The target is the bacterial ribonuclease E inhibitor RraB.

Target sequence: MIDLPDDENGDVLRRMVARGDDLSRPRIVDFTQVFPTEAAARAFAAKAEADGLFAVVAMTETAENLPWDVVIEHAIAPSHAAVTALELQLAAMAESFGGRADGWGCESVIGDEPLQRPLR

Starting binder: NEDLEEVPVKIDIYEDEDGDIVINFELVEYKDDEEFKKELKKLFKEVAEKLKKNKSVLEKLKRELYLLQRGLPGRSPKGIVKKLRRRIFRVLR

A model of the two together, with the target as the first chain:
């Protein structure tokens, strides 16, 4: 069993390993931040792209005071340290534009299965 | 496909003979997380109500749900509900 921290991210990664995932394999990991306005979302996306990250801006009608999302997609091996560091970095950036973090996720990589999405 | 067997939630949606929208889900992971089950039931009730008013998007939603299930494995229960809500309601708009 991999020695993962006892937090929400550790729980997710632990479950992935229990299903046979090889966390040393890179895959696309997505991180979502949400914003109150299109202008804020696009400003965040522009900053992320200037830092070399891939960003997709979209609107979701459902809801909330923060209907604009920016999904950051980045190819990494999802170690707890790597995922948590990028999650916190993006959360801090989002807060400077009036947004907040809204979770992360990825697909499983089991065995020698190739990435479903090319690395960037 | 066998790759969908590795997803934490399997979702099926269809219109029954009475014109009602039925959404079934099976938890592969988090089976004893009652708050997760509750939030999923709440979400799918909202989706069924909206979809009944606009059935023309049912086939597009089925396709979106298939793709979404593949993106769920590396997510917390709350993350799963948020991802599903965001993407489903984008289709329903």
């Amino acid at each position: 069993m991999i020695d993962l921290p006892d937090d929400e991210n550790g729980d997710v990664l632990r479950r992935m390993v229990a299903r046979g995932d090889d966390l040393s394999r890179p895959r696309i990991v997505d991180f979502t931040q949400v914003f109150p306005t299109e202008a804020a979302a696009r400003a965040f996306a522009a900053k992320a792209e200037a830092d070399g990250l891939f960003a997709v801006v979209a609107m979701t009608e459902t809801a909330e005071n923060l209907p604009w999302d920016v999904v950051i997609e980045h190819a990494i091996a999802p170690s707890h340290a790597a995922v948590t560091a990028l999650e916190l970095q993006l959360a801090a950036m989002a807060e400077s534009f009036g947004g907040r973090a809204d979770g992360w996720g990825c697909e499983s990589v089991i065995g020698d299965e190739p990435l479903q999405r090319p690395l960037r | 496909n066998e790759d969908l067997e590795e997803v934490p939630v399997k979702i099926d949606i269809y219109e029954d003979e009475d014109g009602d929208i039925v959404i079934n889900f099976e938890l592969v992971e988090y089976k004893d997380d009652e708050e997760f089950k509750k939030e999923l039931k709440k979400l799918f009730k909202e989706v069924a109500e909206k979809l009944k008013k606009n059935k023309s998007v049912l086939e597009k939603l089925k396709r979106e749900l298939y793709l979404l299930q593949r993106g769920l494995p590396g997510r917390s229960p709350k993350g799963i509900v948020k991802k599903l809500r965001r993407r489903i309601f984008r289709v329903l708009r």

All structures and effects described here come from computational prediction and may not reflect real binding.

## Variant 1: R70Y + R75V

Introducing R70Y + R75V into the binder decreases its predicted affinity for the target. In the starting design, Arg70 hydrogen-bonds to the target's Gln116, while Arg75 forms a salt bridge with target Asp30 and lies against Trp104 and Gly105. Valine cannot replace that charge pairing, but the variant has no reliable placement, so we cannot tell which mutation matters more.

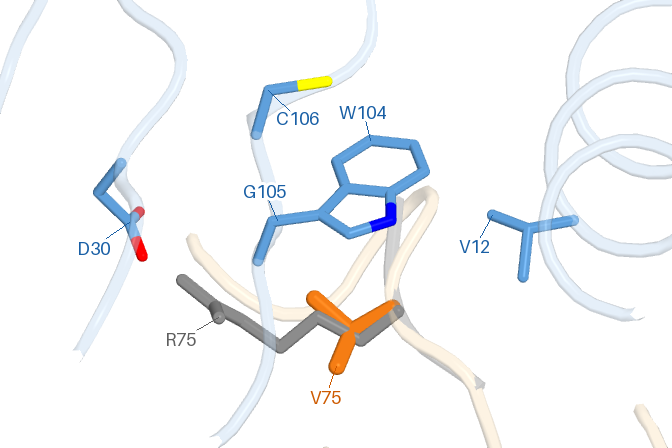
R75V overlaid on the earlier pose, with the old side chain gray, the new one orange, and target residues including Asp30, Trp104 and Gly105 blue. Here and below, any dashes link polar atoms that lie close in one sampled model; some don't hold up in repeat predictions, and the text doesn't count them.

## Variant 2: D3E + R75I

D3E + R75I, compared with the starting design, produces looser predicted binding. Binder Asp3 has no consistent contact to lose, whereas Arg75 again gives up its charge, and again the complex is uncertain. A branched hydrophobic residue may be a poor fit near the target's Asp30, though neither variant tests this alone.

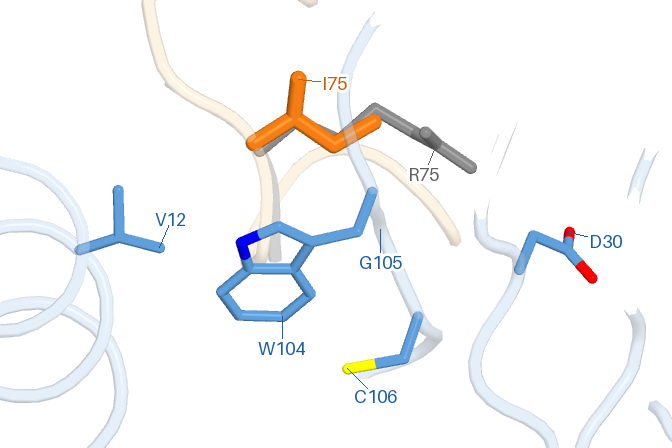
R75I beside target Asp30, Trp104 and Gly105.

## Variant 3: L72G

The L72G variant's modelled grip on the target is looser than before. Neither residue at this position, in the binder's second helix, makes steady contact, yet the pose moves. Binder Pro73 loses its backbone hydrogen bond to target Arg19, and binder Arg86 trades packing against target Asp69 for a hydrogen bond to Thr32. Glycine's flexibility may unsettle the neighboring backbone.

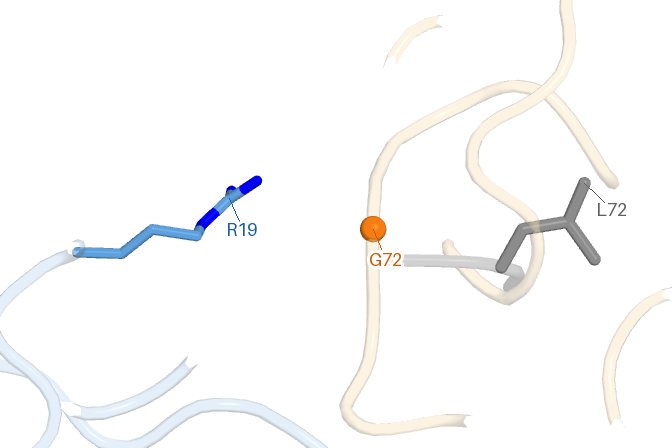
L72G near target Arg19, with the old binder overlaid on the new pose.

## Variant 4: R93S

Introducing R93S increases the predicted affinity. The binder's C-terminal arginine only grazes target Met59 and Glu61, while serine settles against Glu61. A nearby acid evidently does not guarantee arginine a salt bridge, and the shorter side chain may simply fit more easily. This becomes the working design.

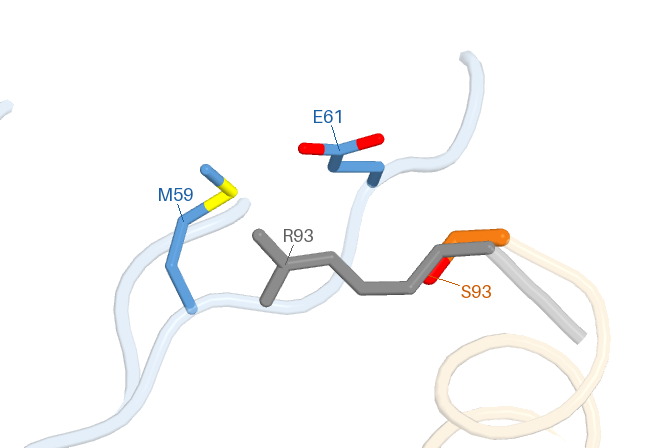
R93S beside target Met59 and Glu61.

## Variant 5: R70Y

Compared with the working design, R70Y alone produces much looser predicted binding. Here Arg70, in the binder's second helix, only brushes target Glu107, yet with tyrosine the binder cannot be placed reliably. So slight a contact does not explain so large an effect.

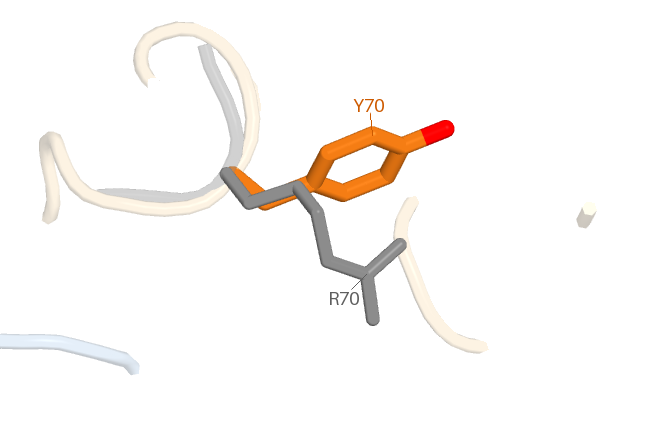
R70Y overlaid on the earlier pose, with no target residue close enough to draw.

## Variant 6: P73I + R75S

The P73I + R75S variant's grip is predicted to be tighter than before. Binder Pro73 offers a backbone hydrogen bond to target Arg19. In the shifted pose, Ile73 bonds to Arg15 instead and nestles against Arg15, Met16, Arg19 and Ser108, where methionine and the arginines' aliphatic stems suit a hydrophobic partner.

Binder Ser75 gives up the salt bridge to target Asp30 but adds a backbone hydrogen bond to Arg15, which also gains contacts from binder Pro8, Glu29 and Tyr30. The Asp30 bridge is therefore dispensable in this arrangement. Both mutations enter the working design, with their separate contributions unresolved.

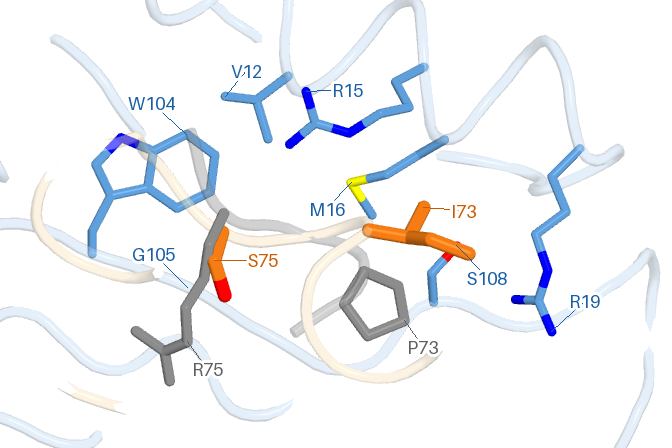
P73I + R75S among target Arg15, Met16, Arg19, Trp104 and Ser108.

## Variant 7: R70K + S76R

Introducing R70K + S76R sharply decreases the predicted affinity, and no dependable complex emerges. Lysine keeps the positive charge that binder Arg70 holds near target Arg19. Ser76, in the loop before the binder's third helix, sits against target Trp104 and hydrogen-bonds to its backbone through both main chain and side chain. Arginine may be too large there, although the lysine could also contribute.

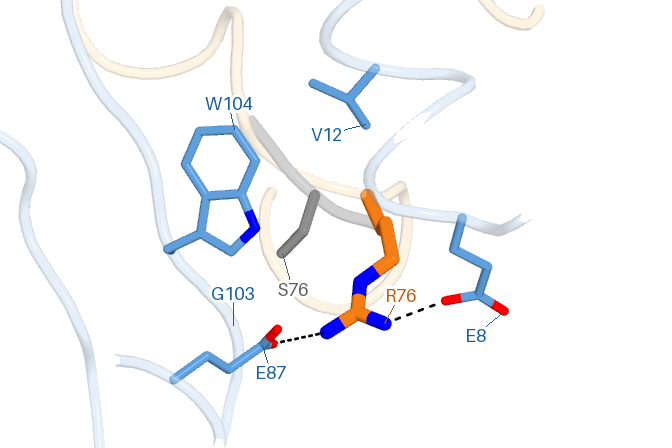
S76R beside target Glu8, Val12, Gly103 and Trp104.

## Variant 8: E6Y + L72A

E6Y + L72A produces far looser computed binding than the working design. Binder Glu6 skims target Arg15, Ala18 and Arg19, and binder Leu72 skims Arg15. Removing an acid near two arginines could be costly, but with no trustworthy pose, these faint contacts leave the result unexplained.

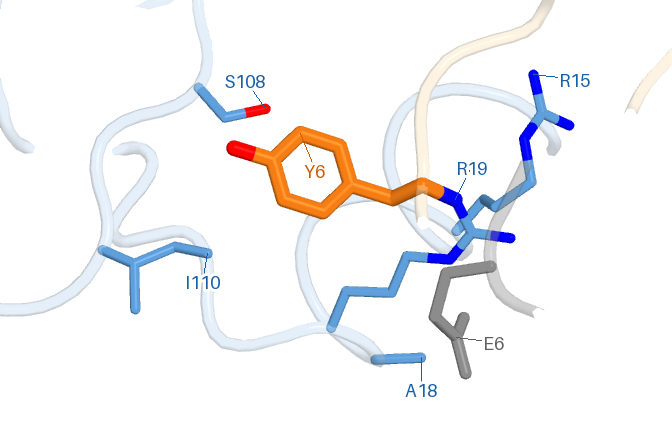
E6Y near target Arg15, Ala18 and Arg19.

## Variant 9: I73P + K82N

The I73P + K82N variant's predicted grip is looser than before. Restoring the binder's proline keeps the backbone bond to target Arg15 but loses the packing against Met16 and Ser108. In the binder's third helix, Lys82 bridges to target Asp69 and Asp102, whereas Asn82 touches Thr32 and bonds to the Asp102 backbone. The result is consistent with isoleucine's broader coverage helping, but does not isolate it.

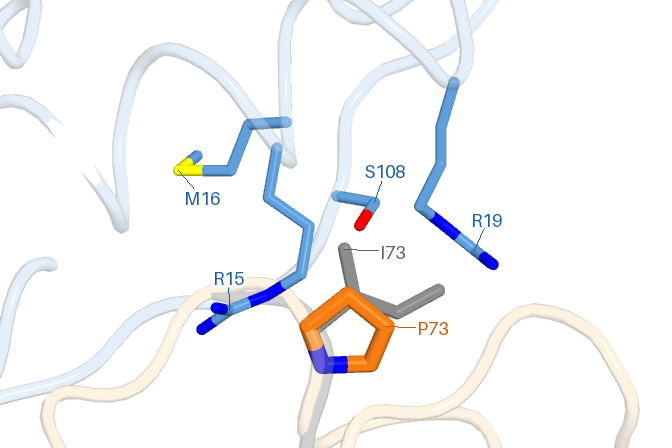
I73P beside target Arg15, Met16, Arg19 and Ser108.

## Variant 10: L72G

Introducing L72G into the current working design greatly decreases its predicted affinity. Binder Leu72 only grazes target Arg15, while Gly72 pairs its backbone with target Cys106 in a shifted pose. Other bonds form too, including one from binder Gly74 to target Trp104, but binder Pro8 and Tyr30 lose their contacts with Arg15. The new bonds apparently do not repay the rearrangement.

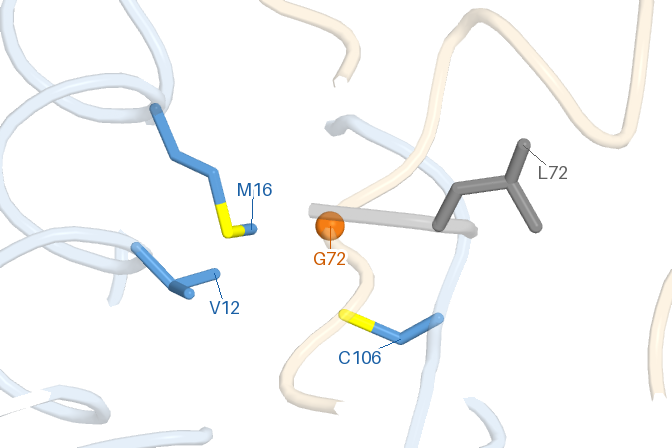
L72G near target Val12, Met16 and Cys106, with the old binder overlaid on the new pose.

## Variant 11: I73T + G79V

I73T + G79V, set against the working design, produces much looser predicted binding. Binder Thr73 hydrogen-bonds to target Ser108 but gives up isoleucine's packing and its backbone bond to Arg15. Binder Gly79 lies lightly over the target strand from Asp102 to Trp104, and valine now presses on Gly103. The pose shifts and further Arg15 contacts go. Either lost hydrophobic surface or added bulk could be responsible.

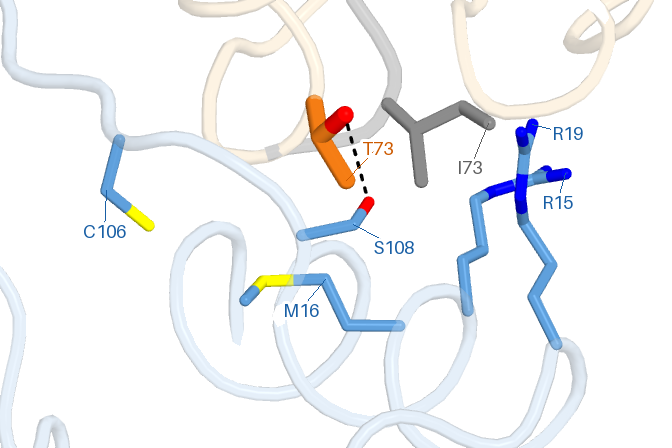
I73T beside target Arg15, Met16, Arg19 and Ser108.

## Variant 12: L72G + K82S

The L72G + K82S variant's modelled grip is tighter than before. Binder Gly72 now makes a backbone hydrogen bond to target Arg15, which leucine only brushed. Binder Ser82 exchanges lysine's salt bridges with target Asp69 and Asp102 for a hydrogen bond to the Asp102 backbone, and binder Ile73 slips off target Met16.

Since L72G alone fares much worse in this same background, K82S makes the difference when glycine is present. Perhaps the short serine lets the binder keep its pose while Gly72 engages Arg15. K82S is untested alone, and the pair joins the working design.

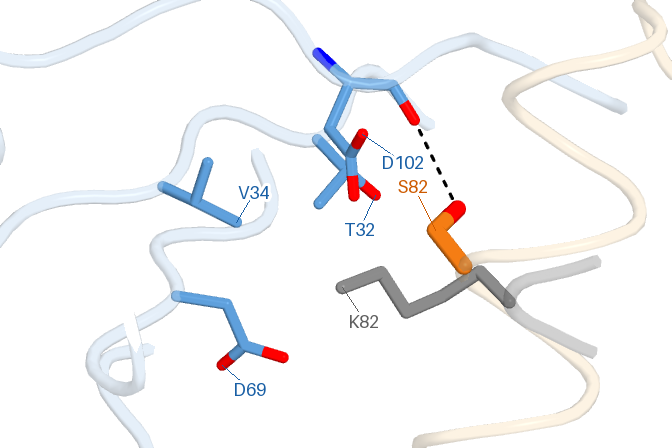
K82S beside target Thr32, Val34, Asp69 and Asp102.

## Variant 13: S76L + R85E

Introducing S76L + R85E lowers the predicted affinity substantially and leaves the binder without a reliable position. Leucine lacks the hydroxyl with which binder Ser76 bonds to the backbone of target Trp104. Binder Arg85 rests on target Thr60, and glutamate reverses its charge beside an acidic loop. Both are plausible liabilities, and this is another poor result with a larger residue at 76.

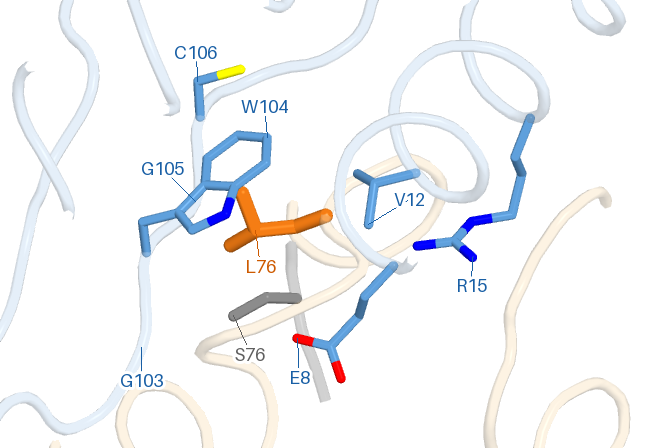
S76L overlaid on the earlier pose, near target Glu8, Val12 and Trp104.

## Variant 14: E6M + G79A

Relative to the working design, E6M + G79A produces far looser predicted binding. Binder Met6 remains peripheral, grazing target Arg19 and Cys106 rather than Arg15 and Arg19. Binder Ala79 still skims target Asp102 and Gly103 but no longer Trp104. The pose shifts, and binder Pro8 leaves target Arg15. Even a methyl group at 79 may hinder close approach to the strand, although the lost acid is another candidate.

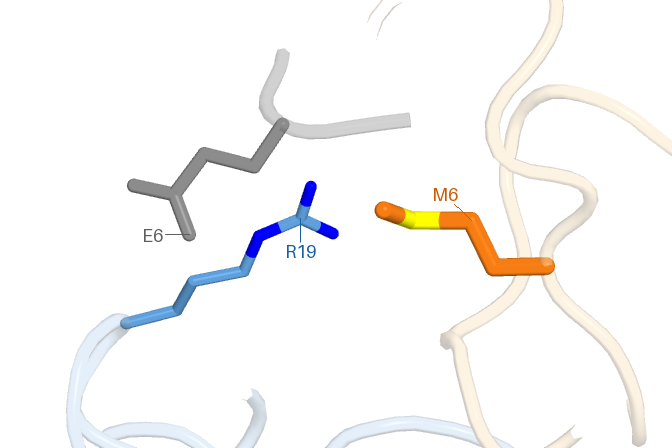
E6M near target Arg19, with the old binder overlaid on the new pose.

## Variant 15: K83L + R86Q

The K83L + R86Q variant's predicted grip is much looser than before. Binder position 83 only brushes target Asp30 with either side chain. Binder Arg86, however, forms a salt bridge with target Asp69, hydrogen-bonds to Thr32 and lies against Val71, and glutamine retains only the Val71 contact. That loss is the likelier cause, though several contacts with target Arg15 also disappear.

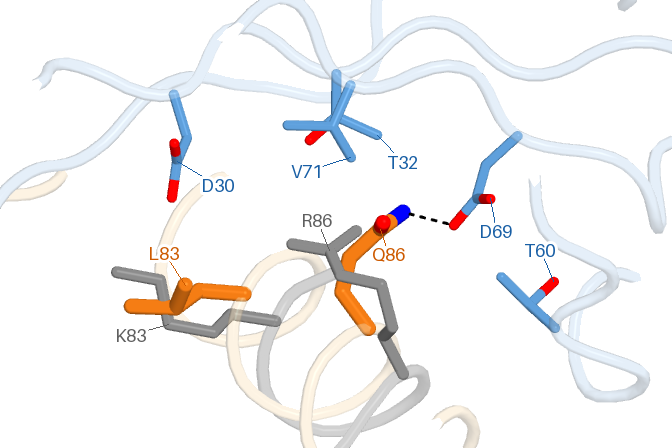
R86Q and K83L facing target Asp30, Thr32, Asp69 and Val71.

## Variant 16: E29D + P77H

Introducing E29D + P77H markedly decreases the computed affinity. Binder Asp29 still touches target Arg15, but a backbone hydrogen bond replaces the longer glutamate's salt bridge. At the start of the binder's third helix, His77 adds hydrogen bonds to target Glu8, where proline simply rests against it. These gains apparently fail to offset losses that include binder Tyr30's bond to target Arg15 and binder Arg86's to target Thr32.

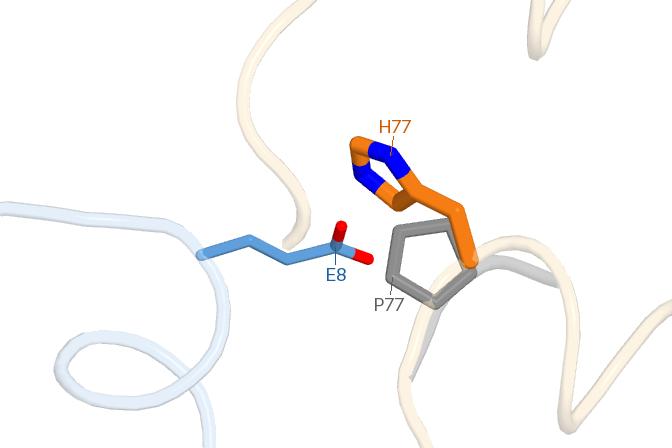
P77H beside target Glu8.

## Variant 17: E6D + P77G

E6D + P77G produces looser predicted binding than the working design. Binder Asp6 turns a glancing contact into a salt bridge with target Arg19, and binder Gly77 swaps proline's packing against target Glu8 for a backbone hydrogen bond. Meanwhile, target Arg15 loses its salt bridge to binder Glu29 and its hydrogen bond to Tyr30. Proline's rigidity may help hold this region in place.

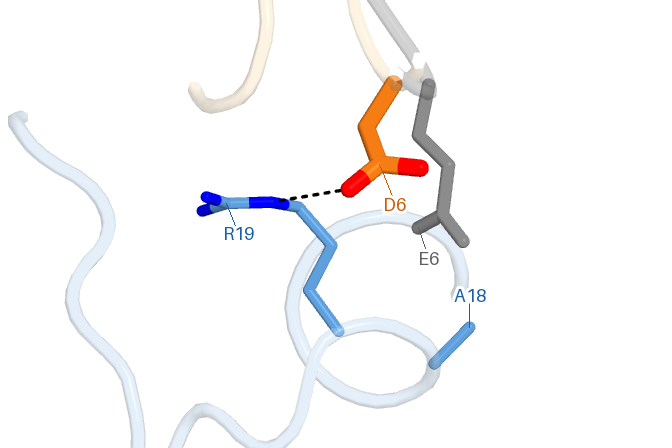
E6D beside target Ala18 and Arg19.

## Variant 18: K78Q + R86Y

The K78Q + R86Y variant's grip is expected to be far looser than before. Binder Gln78 removes a positive charge near target Arg100 but largely withdraws from Asp102. Binder Tyr86 keeps the contact with target Val71 and bonds to target Glu73, while losing Asp69 and Thr32. The pose shifts, shedding Arg15 contacts. As with glutamine, a neutral residue at 86 seems a poor substitute, though neither is tested alone.

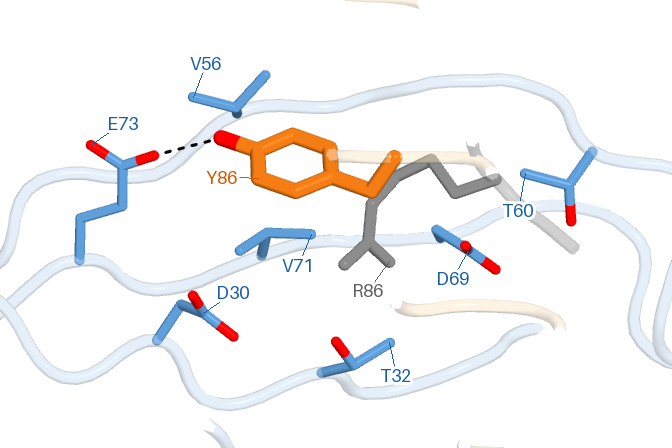
R86Y among target Thr32, Asp69, Val71 and Glu73.

## What the predictions favor

The best design is variant 12, which carries L72G + P73I + R75S + K82S + R93S. It has a confidently modelled interface and is predicted to bind far better than the start.

Final binder: NEDLEEVPVKIDIYEDEDGDIVINFELVEYKDDEEFKKELKKLFKEVAEKLKKNKSVLEKLKRELYLLQRGGIGSSPKGIVSKLRRRIFRVLS

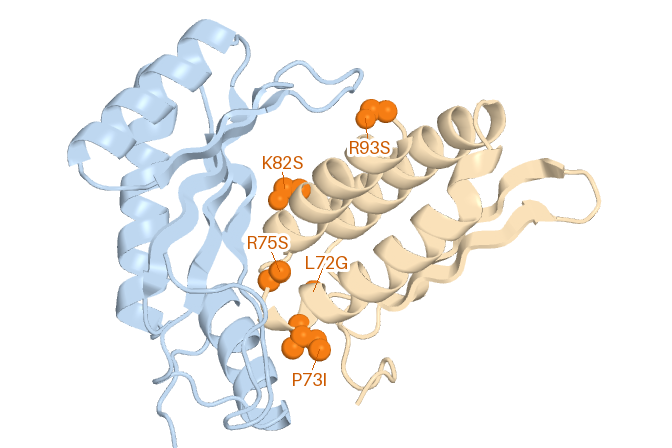
The final complex, with the target pale blue, the binder pale orange and the mutated side chains as orange spheres.

The predictions favor a binder that surrounds the target's Arg15, using backbone hydrogen bonds from positions 72, 73 and 75, a salt bridge from Glu29, a hydrogen bond from Tyr30 and packing from Pro8. Hydrophobic isoleucine suits position 73, against target Arg19 and Ser108.

Along the target's Asp102 to Cys106 segment, they favor small residues: Gly74 and Ser76 for backbone pairing, Gly79 for clearance and Ser82 to reach the Asp102 backbone. Nearby, binder Pro77 rests on target Glu8, Arg86 supplies a positive charge for target Asp69 and a hydrogen bond to Thr32, and Arg85 and Phe89 cover target Thr60. Serine is preferred to arginine at the binder's C-terminus.

The clearest things to avoid are tyrosine at binder position 70 and glycine at 72 without Ser82. On the weaker evidence of paired mutations, the predictions also disfavor bulk at 76 or 79, a neutral residue at 86, replacing Pro77, and new contacts gained at the expense of those around target Arg15.